Minibinder design against an Alteromonadales substrate binding domain-containing protein

The starting design is a 65-residue minibinder with a helix and three strands, modelled against a substrate binding domain-containing protein from Alteromonadales. All structures and binding effects described here are computed predictions, and none has been measured.

Target sequence: MAEFCKHHPEVEIELIVTNRMVDIINDGFDLAIRTADLADSSLIARRLIDSRWVVCASPEYVAKYGTPTHPEHLKAHECLIYKYEGVGPDHWQFSEHEQDFFVQVLGRFHANSLESIKQAVLNDFGIAYLPQILIHEELQSGRLVPLLKDHTAKNLGVYAVYPRSRQPDKKLNLLVEHFRDAFQREKAYFY

Starting binder sequence: MKEDLVEDIKLTFSPDATEETKRAALAFVLVNAMKKYKELNADDILVSMDEDGAKIIIRIVYRKN

Here is the predicted structure of the unmutated complex.
């Protein structure tokens, strides 16, 4: 962030870390940004951008263990499993001929932190399926290589979320459009 | 009663800021917020903007209560 401010003297950025009670209504926030399943019917969700996930490994891993050419080949590889609250963290989503399917992968390393999975893949421990935004720089530098590009289909939307009661608010609509433009401006982080 | 850990990114524009600069700054801050959101398993990103669009607050919430 400091480098950005060096080139833009008309912009001030302040970073503050605190512990506090968070109250969306009383704190005056306009919207939330979320990437999860949005089944709550009391909320409006407006898509801001697609967020692609990428199957990847280090060049060293691939040199030693080979490059998978089809998602089913992942069963013979060490796969780094991101565990979260949901079900099926070892079922990776792919597409072939416009048809989605899952591959059950195996591996000895499991973590509930995407950053931990990222560090493991950077240390040659196996193959990961990660959000592109987390590994954008590593993909550009070649520290990570993308795999199975023709079959990867995991794409989670990034949404602006707010109560249904706010839908006709002009300020909110302008804010969502500003955010949509901002994400599109940086689309290389997402897809 | 437990408090949440929050990180606020406060973005303020001078009256001289161009629309291009505002869009670039917002894009930069949002990408950084989304990276932290994914890296640290944050619960929410909350956003507010003043009436003039001169001040934007992006709050990353890491744990509720």
């Amino acid at each position: 962030m400091a480098e950005f401010c060096k080139h833009h003297p008309e912009v001030e950025i302040e970073l503050i870390v605190t512990n506090r009670m968070v109250d969306i209504i009383n704190d005056g926030f306009d919207l939330a940004i979320r990437t999860a399943d949005l089944a709550d019917s009391s909320l409006i969700a407006r898509r801001l951008i697609d967020s692609r996930w990428v199957v990847c490994a280090s060049p060293e891993y691939v040199a030693k263990y080979g490059t998978p050419t089809h998602p089913e080949h992942l069963k013979a590889h060490e796969c780094l499993i991101y565990k979260y609250e949901g079900v099926g963290p070892d079922h990776w989503q792919f597409s072939e001929h416009e048809q989605d399917f899952f591959v059950q992968v195996l591996g000895r390393f499991h973590a509930n932190s995407l950053e931990s999975i990222k560090q493991a893949v950077l240390n040659d421990f196996g193959i990961a399926y990660l959000p592109q935004i987390l590994i954008h720089e590593e993909l550009q530098s070649g520290r990570l290589v993308p795999l199975l590009k023709d079959h990867t289909a995991k794409n989670l939307g990034v949404y602006a979320v707010y109560p249904r009661s706010r839908q006709p608010d002009k300020k909110l609509n302008l804010l969502v459009e500003h955010f949509r433009d901002a994400f599109q401006r940086e689309k290389a982080y997402f897809y | 009663m437990k408090e949440d850990l929050v990180e606020d990114i406060k973005l303020t524009f001078s009256p001289d800021a161009t629309e291009e600069t505002k869009r670039a700054a917002l894009a930069f801050v949002l990408v950084n917020a989304m990276k932290k959101y994914k890296e640290l398993n944050a619960d929410d990103i909350l956003v507010s903007m003043d009436e003039d669009g001169a001040k934007i607050i992006i709050r990353i919430v890491y744990r509720k209560n």

The binder's first strand pairs backbone to backbone with the target stretch from Glu10 to Arg20, and its second strand pairs with target Asp30 to Ile33. Its helix lies against target Phe4, Phe179 and Phe183, with salt bridges to Arg185 and Glu137. Each variant is made from the best design so far, called the incumbent, and compared with it.

The first variant combines Y37F and M49R and comes out behind in the prediction. Binder Met49, on the second strand, forms backbone hydrogen bonds to target Asp30 and Lys171 and rests against Lys171 and Leu175. Arg49 loses its Lys171 contacts, and binder Val47 lets go of target Leu175. A positive side chain may sit poorly beside that lysine. Helix position 37 only grazes the target with either ring, though its replacement could contribute.

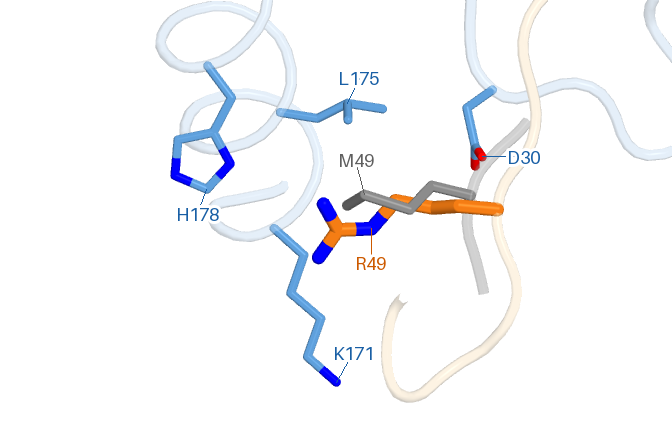
M49R near target Asp30, Lys171, Leu175 and His178, with the old side chain gray, the new one orange and the target's residues blue. Here and below, any dashes link polar atoms that lie close in one sampled model; the description keeps to bonds found in a majority of the models.

With S14A and N41D, the variant comes out ahead in the prediction and becomes the incumbent. In the loop after the binder's helix, Asn41 hydrogen-bonds to the backbone of target Asn112. Asp41 instead bonds to target Tyr82 and the Leu114 backbone and touches Ser113, as suits a carboxylate, a good hydrogen-bond acceptor. Binder Ala14 keeps the serine's contacts with target Glu10, and binder Met34 gains target Phe190. Asp41 is the more visible change, but neither replacement is tested alone.

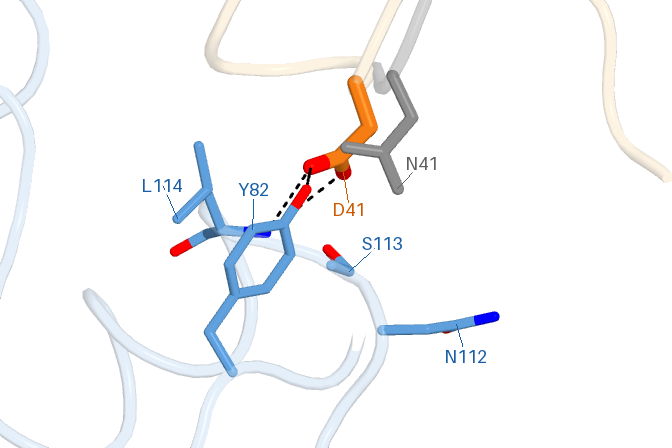
N41D among target Tyr82, Asn112, Ser113 and Leu114.

The prediction puts D4V ahead, and it is carried forward. In the binder's opening loop, Val4 retains the aspartate's backbone bond with target Arg20 and adds contact with Val22. Binder Lys2 gains a backbone bond with Val22 too. An uncharged side chain probably lets the loop settle more easily on this nonpolar patch.

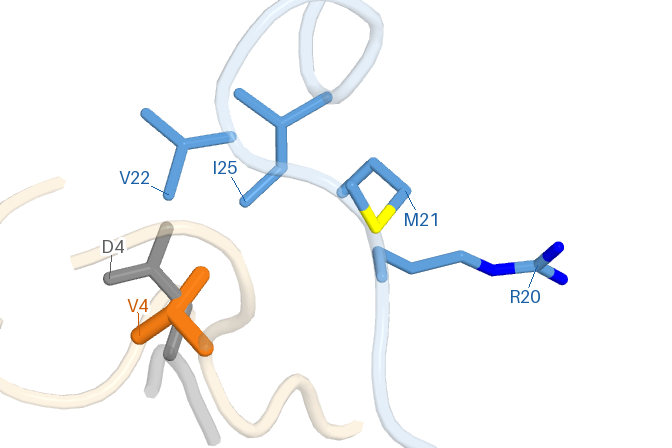
D4V beside target Arg20, Met21, Val22 and Ile25.

K38Y comes out level in the prediction and is not kept. Binder Lys38, late in the helix, hydrogen-bonds to target Thr35 and lies against Leu114 and Pro131. Tyrosine preserves the nonpolar contacts, adds Ile133 and bonds to Ser51 instead. The site appears to accept either long side chain with a polar tip.

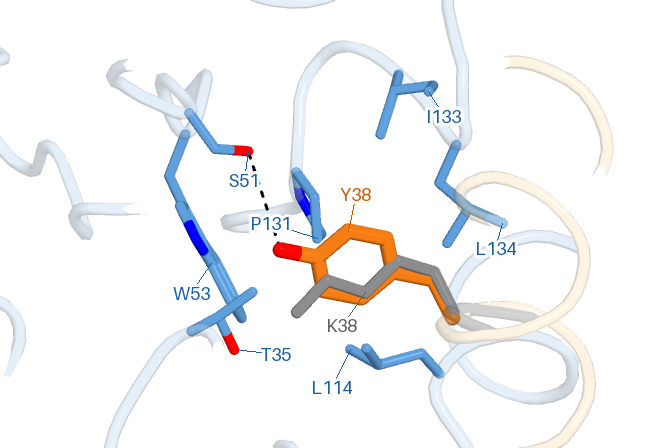
K38Y with target Thr35, Ser51, Trp53, Leu114, Pro131, Ile133 and Leu134.

Together, R23F, E39R and R63G fall far behind in the prediction. On the binder's helix, Phe23 exchanges a salt bridge with target Asp181 and contact with Arg185 for contact with His178. Arg39 turns an unfavorable approach to target Glu115 into a salt bridge, but brings its charge near Lys118. In the binder's tail, Gly63 loses the arginine's hydrogen bond to the target Asn112 backbone. The new salt bridge does not rescue the combination, and the loss cannot be assigned to one replacement.

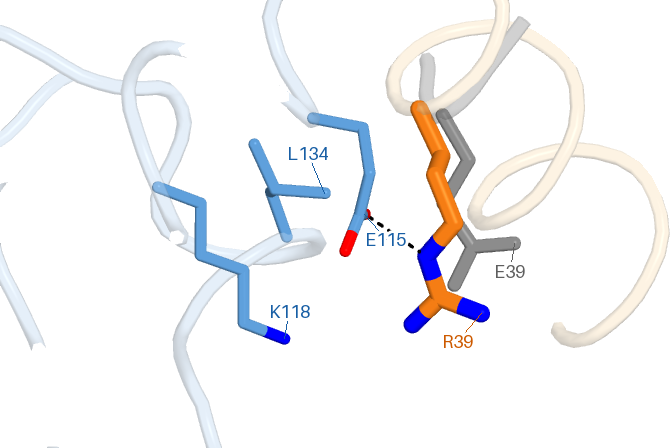
E39R near target Glu115, Lys118 and Leu134.

F28V makes little difference to the prediction, so the incumbent stays. Valine touches target Met1 and Phe4 from the binder's helix, as phenylalanine does. Binder Ala24 gains contact with target Phe4, while binder Ile9 loses target Met1. A smaller nonpolar residue seems sufficient here.

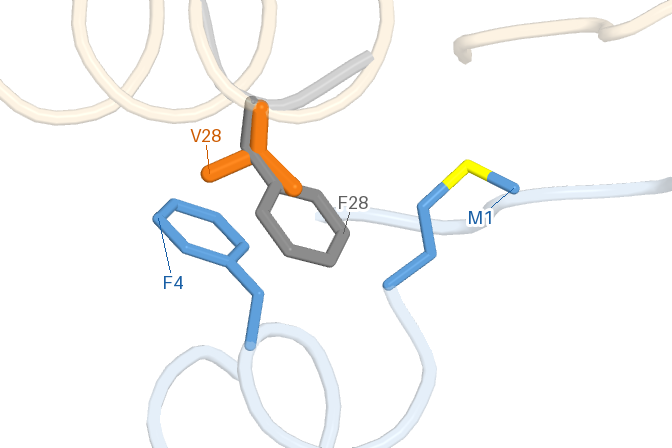
F28V against target Met1 and Phe4.

A variant carrying M49V and I58V comes out behind in the prediction. Binder Val49 keeps the backbone bond to target Asp30 and the contact with Leu175, but loses the Lys171 bond and His178. Binder Val47 again parts from target Leu175. Position 58, on the third strand, has no lasting target contact before or after. Methionine's flexible, uncharged chain may fit better than valine or arginine, although each arrives with a second replacement.

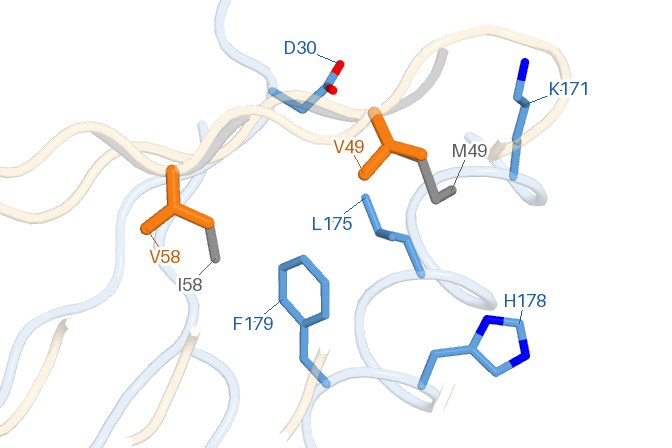
M49V and I58V with target Asp30, Lys171, Leu175, His178 and Phe179.

For K2Q, the predicted result is about even. Binder Gln2 holds the same backbone bond with target Val22 as lysine and also leans against that residue. A backbone bond needs no particular side chain, which may explain the tolerance. Lys2 stays.

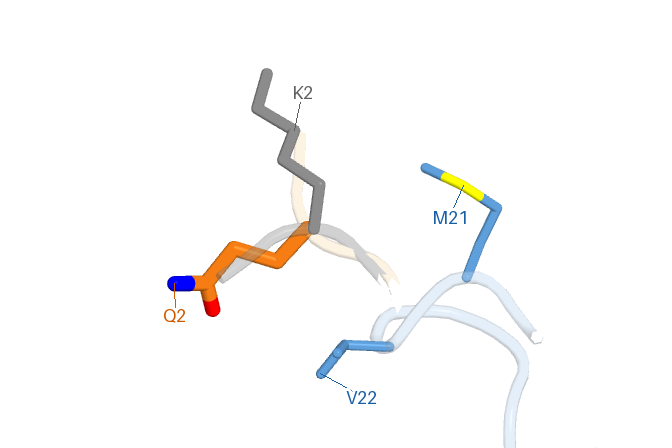
K2Q beside target Met21 and Val22.

Pairing R23N with F28V leaves the prediction roughly unchanged, and neither is adopted. Binder Arg23 bridges to target Asp181 but also sits close to the positive Arg185. Asn23 gives up the bridge, still touches Asp181 and hydrogen-bonds to Arg185, so loss and relief may cancel. Binder Val28 again covers target Met1 and Phe4.

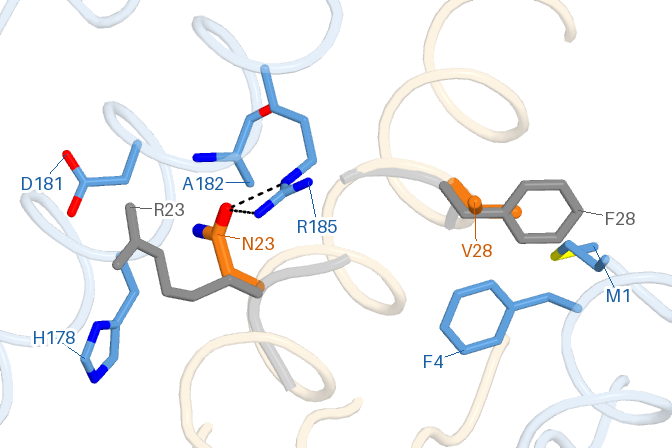
R23N and F28V with target Met1, Phe4, His178, Asp181, Ala182 and Arg185.

L5M with R23Q also ties with the incumbent in the prediction and is set aside. On the binder's first strand, Met5 only brushes target Val17, where leucine makes steady contact. Binder Gln23 has just fleeting contact around target Asp181 and Arg185. The Arg23 salt bridge therefore looks dispensable, and its loss alone is unlikely to explain the large drop in the Phe23 variant.

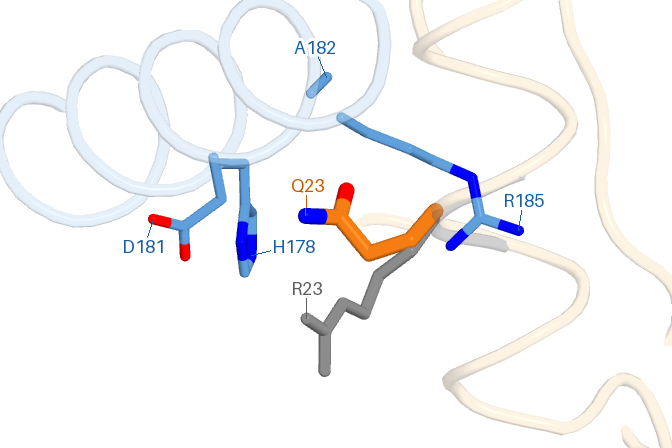
R23Q near target His178, Asp181, Ala182 and Arg185.

E3S comes out neither ahead nor behind in the prediction. Binder Glu3 lies along target Asn19, Arg20 and Met21, whereas serine reaches only Met21. Binder Leu5 shifts from target Val17 to Asn19. The glutamate's extra reach seems to add little, and the incumbent stands.

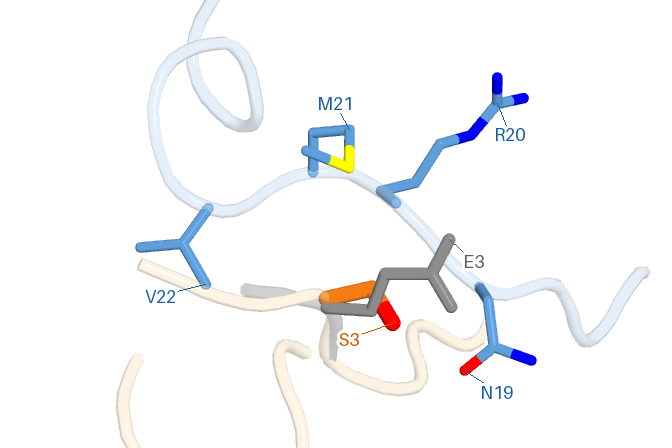
E3S beside target Asn19, Arg20, Met21 and Val22.

The combination of K2S, V4A and L30A comes out ahead in the prediction and takes over as incumbent. The binder's opening loop slides along the target: the backbone bond of position 2 moves from Val22 to Ile24, and that of position 4 from Arg20 to Val22. Ala4 rests on target Ile24, where valine rests on Val22. In the helix, Ala30 touches target Phe179 and Phe183 as leucine does. Binder Ile58 now reaches target Phe179, and binder Tyr37 bonds to the target Thr35 backbone. Smaller side chains may allow closer seating, but their individual shares are unknown.

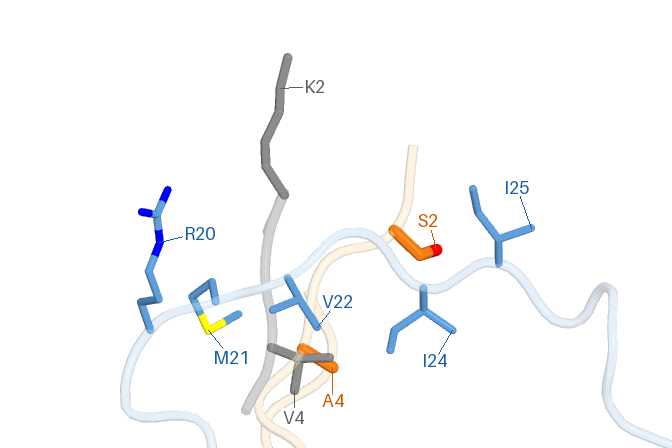
V4A and K2S along target Arg20, Met21, Val22, Ile24 and Ile25.

V31R and E51I together land far behind in the prediction. Binder Val31 lies against target Glu186 and Tyr189. Arg31 leaves both and approaches the like-charged Arg185, which loses its salt bridge with binder Glu20. In the loop after the second strand, binder Ile51 touches target Lys171 but cannot reproduce glutamate's salt bridge. Both changes plausibly worsen the charge match.

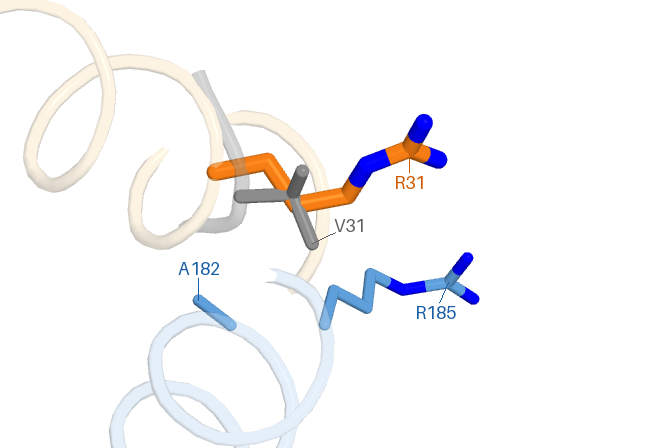
V31R near target Ala182 and Arg185, with the old binder laid onto the new pose.

S2K with E51I comes out behind in the prediction, leaving the incumbent in place. Binder Lys2 returns its backbone bond from target Ile24 to Val22. Binder Ile51 again forfeits the salt bridge with target Lys171, this time with no stable contact in exchange. Either could matter, though Ile51 appearing in two setbacks suggests that the bridge is useful.

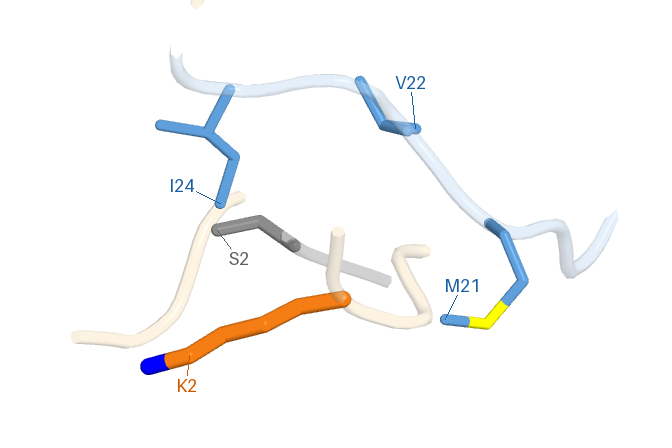
S2K beside target Met21, Val22 and Ile24.

T21E finishes about level in the prediction and is not retained. Binder Thr21, early in the helix, hydrogen-bonds to target Glu10. Glutamate still touches Glu10 but replaces the bond with neighboring negative charges. Binder Val6 regains target Thr18 and Ile25, yet the contacts do not clearly explain why the clash is tolerated.

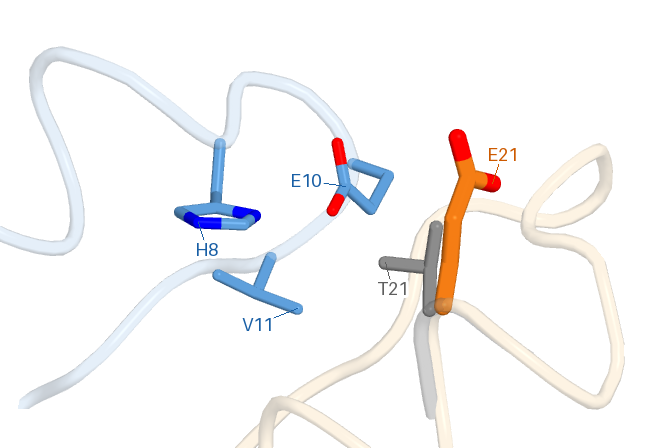
T21E near target His8, Glu10 and Val11.

The best design overall is the variant made with K2S, V4A and L30A. It differs from the start by K2S, D4A, S14A, L30A and N41D, and comes out far ahead of it in the prediction, with a confidently modelled interface.

Final binder sequence: MSEALVEDIKLTFAPDATEETKRAALAFVAVNAMKKYKELDADDILVSMDEDGAKIIIRIVYRKN

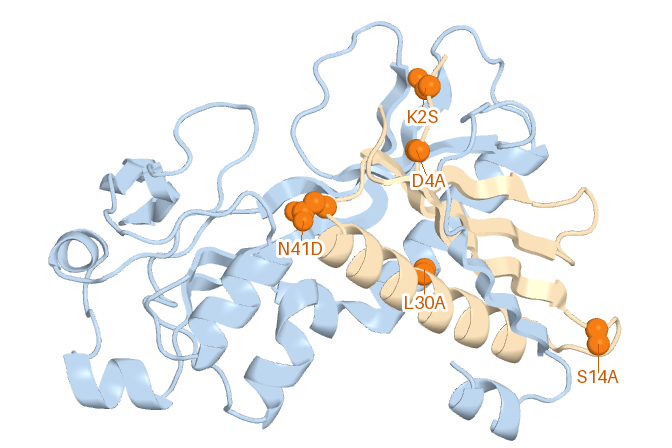
The whole final complex, with the target pale blue, the binder pale orange and the side chains that differ from the start as orange spheres.

The predictions favor a binder that pairs its backbone with target Glu10 to Thr18 and Asp30 to Ile33, with small uncharged residues at binder positions 2 and 4 following target Val22 and Ile24. Nonpolar side chains at binder positions 26, 30, 34 and 47 cover the surface around target Phe179 and Phe183, and alanine suffices at 30. The favored design also has binder Asp41 accepting hydrogen bonds from target Tyr82 and Leu114, Val31 against target Tyr189, and Met49 against target Leu175. Its Glu20 and Glu51 pair with target Arg185 and Lys171.

Binder positions 3, 5, 21, 28 and 38 tolerate the replacements tried, and 23 accepts a neutral amide. The predictions argue against placing arginine at binder positions 31 or 49 near the target's positive residues, shortening Met49, removing the charge of Glu51, or combining R23F, E39R and R63G. These cautions all come from variants with several replacements, so each is less certain for a single position.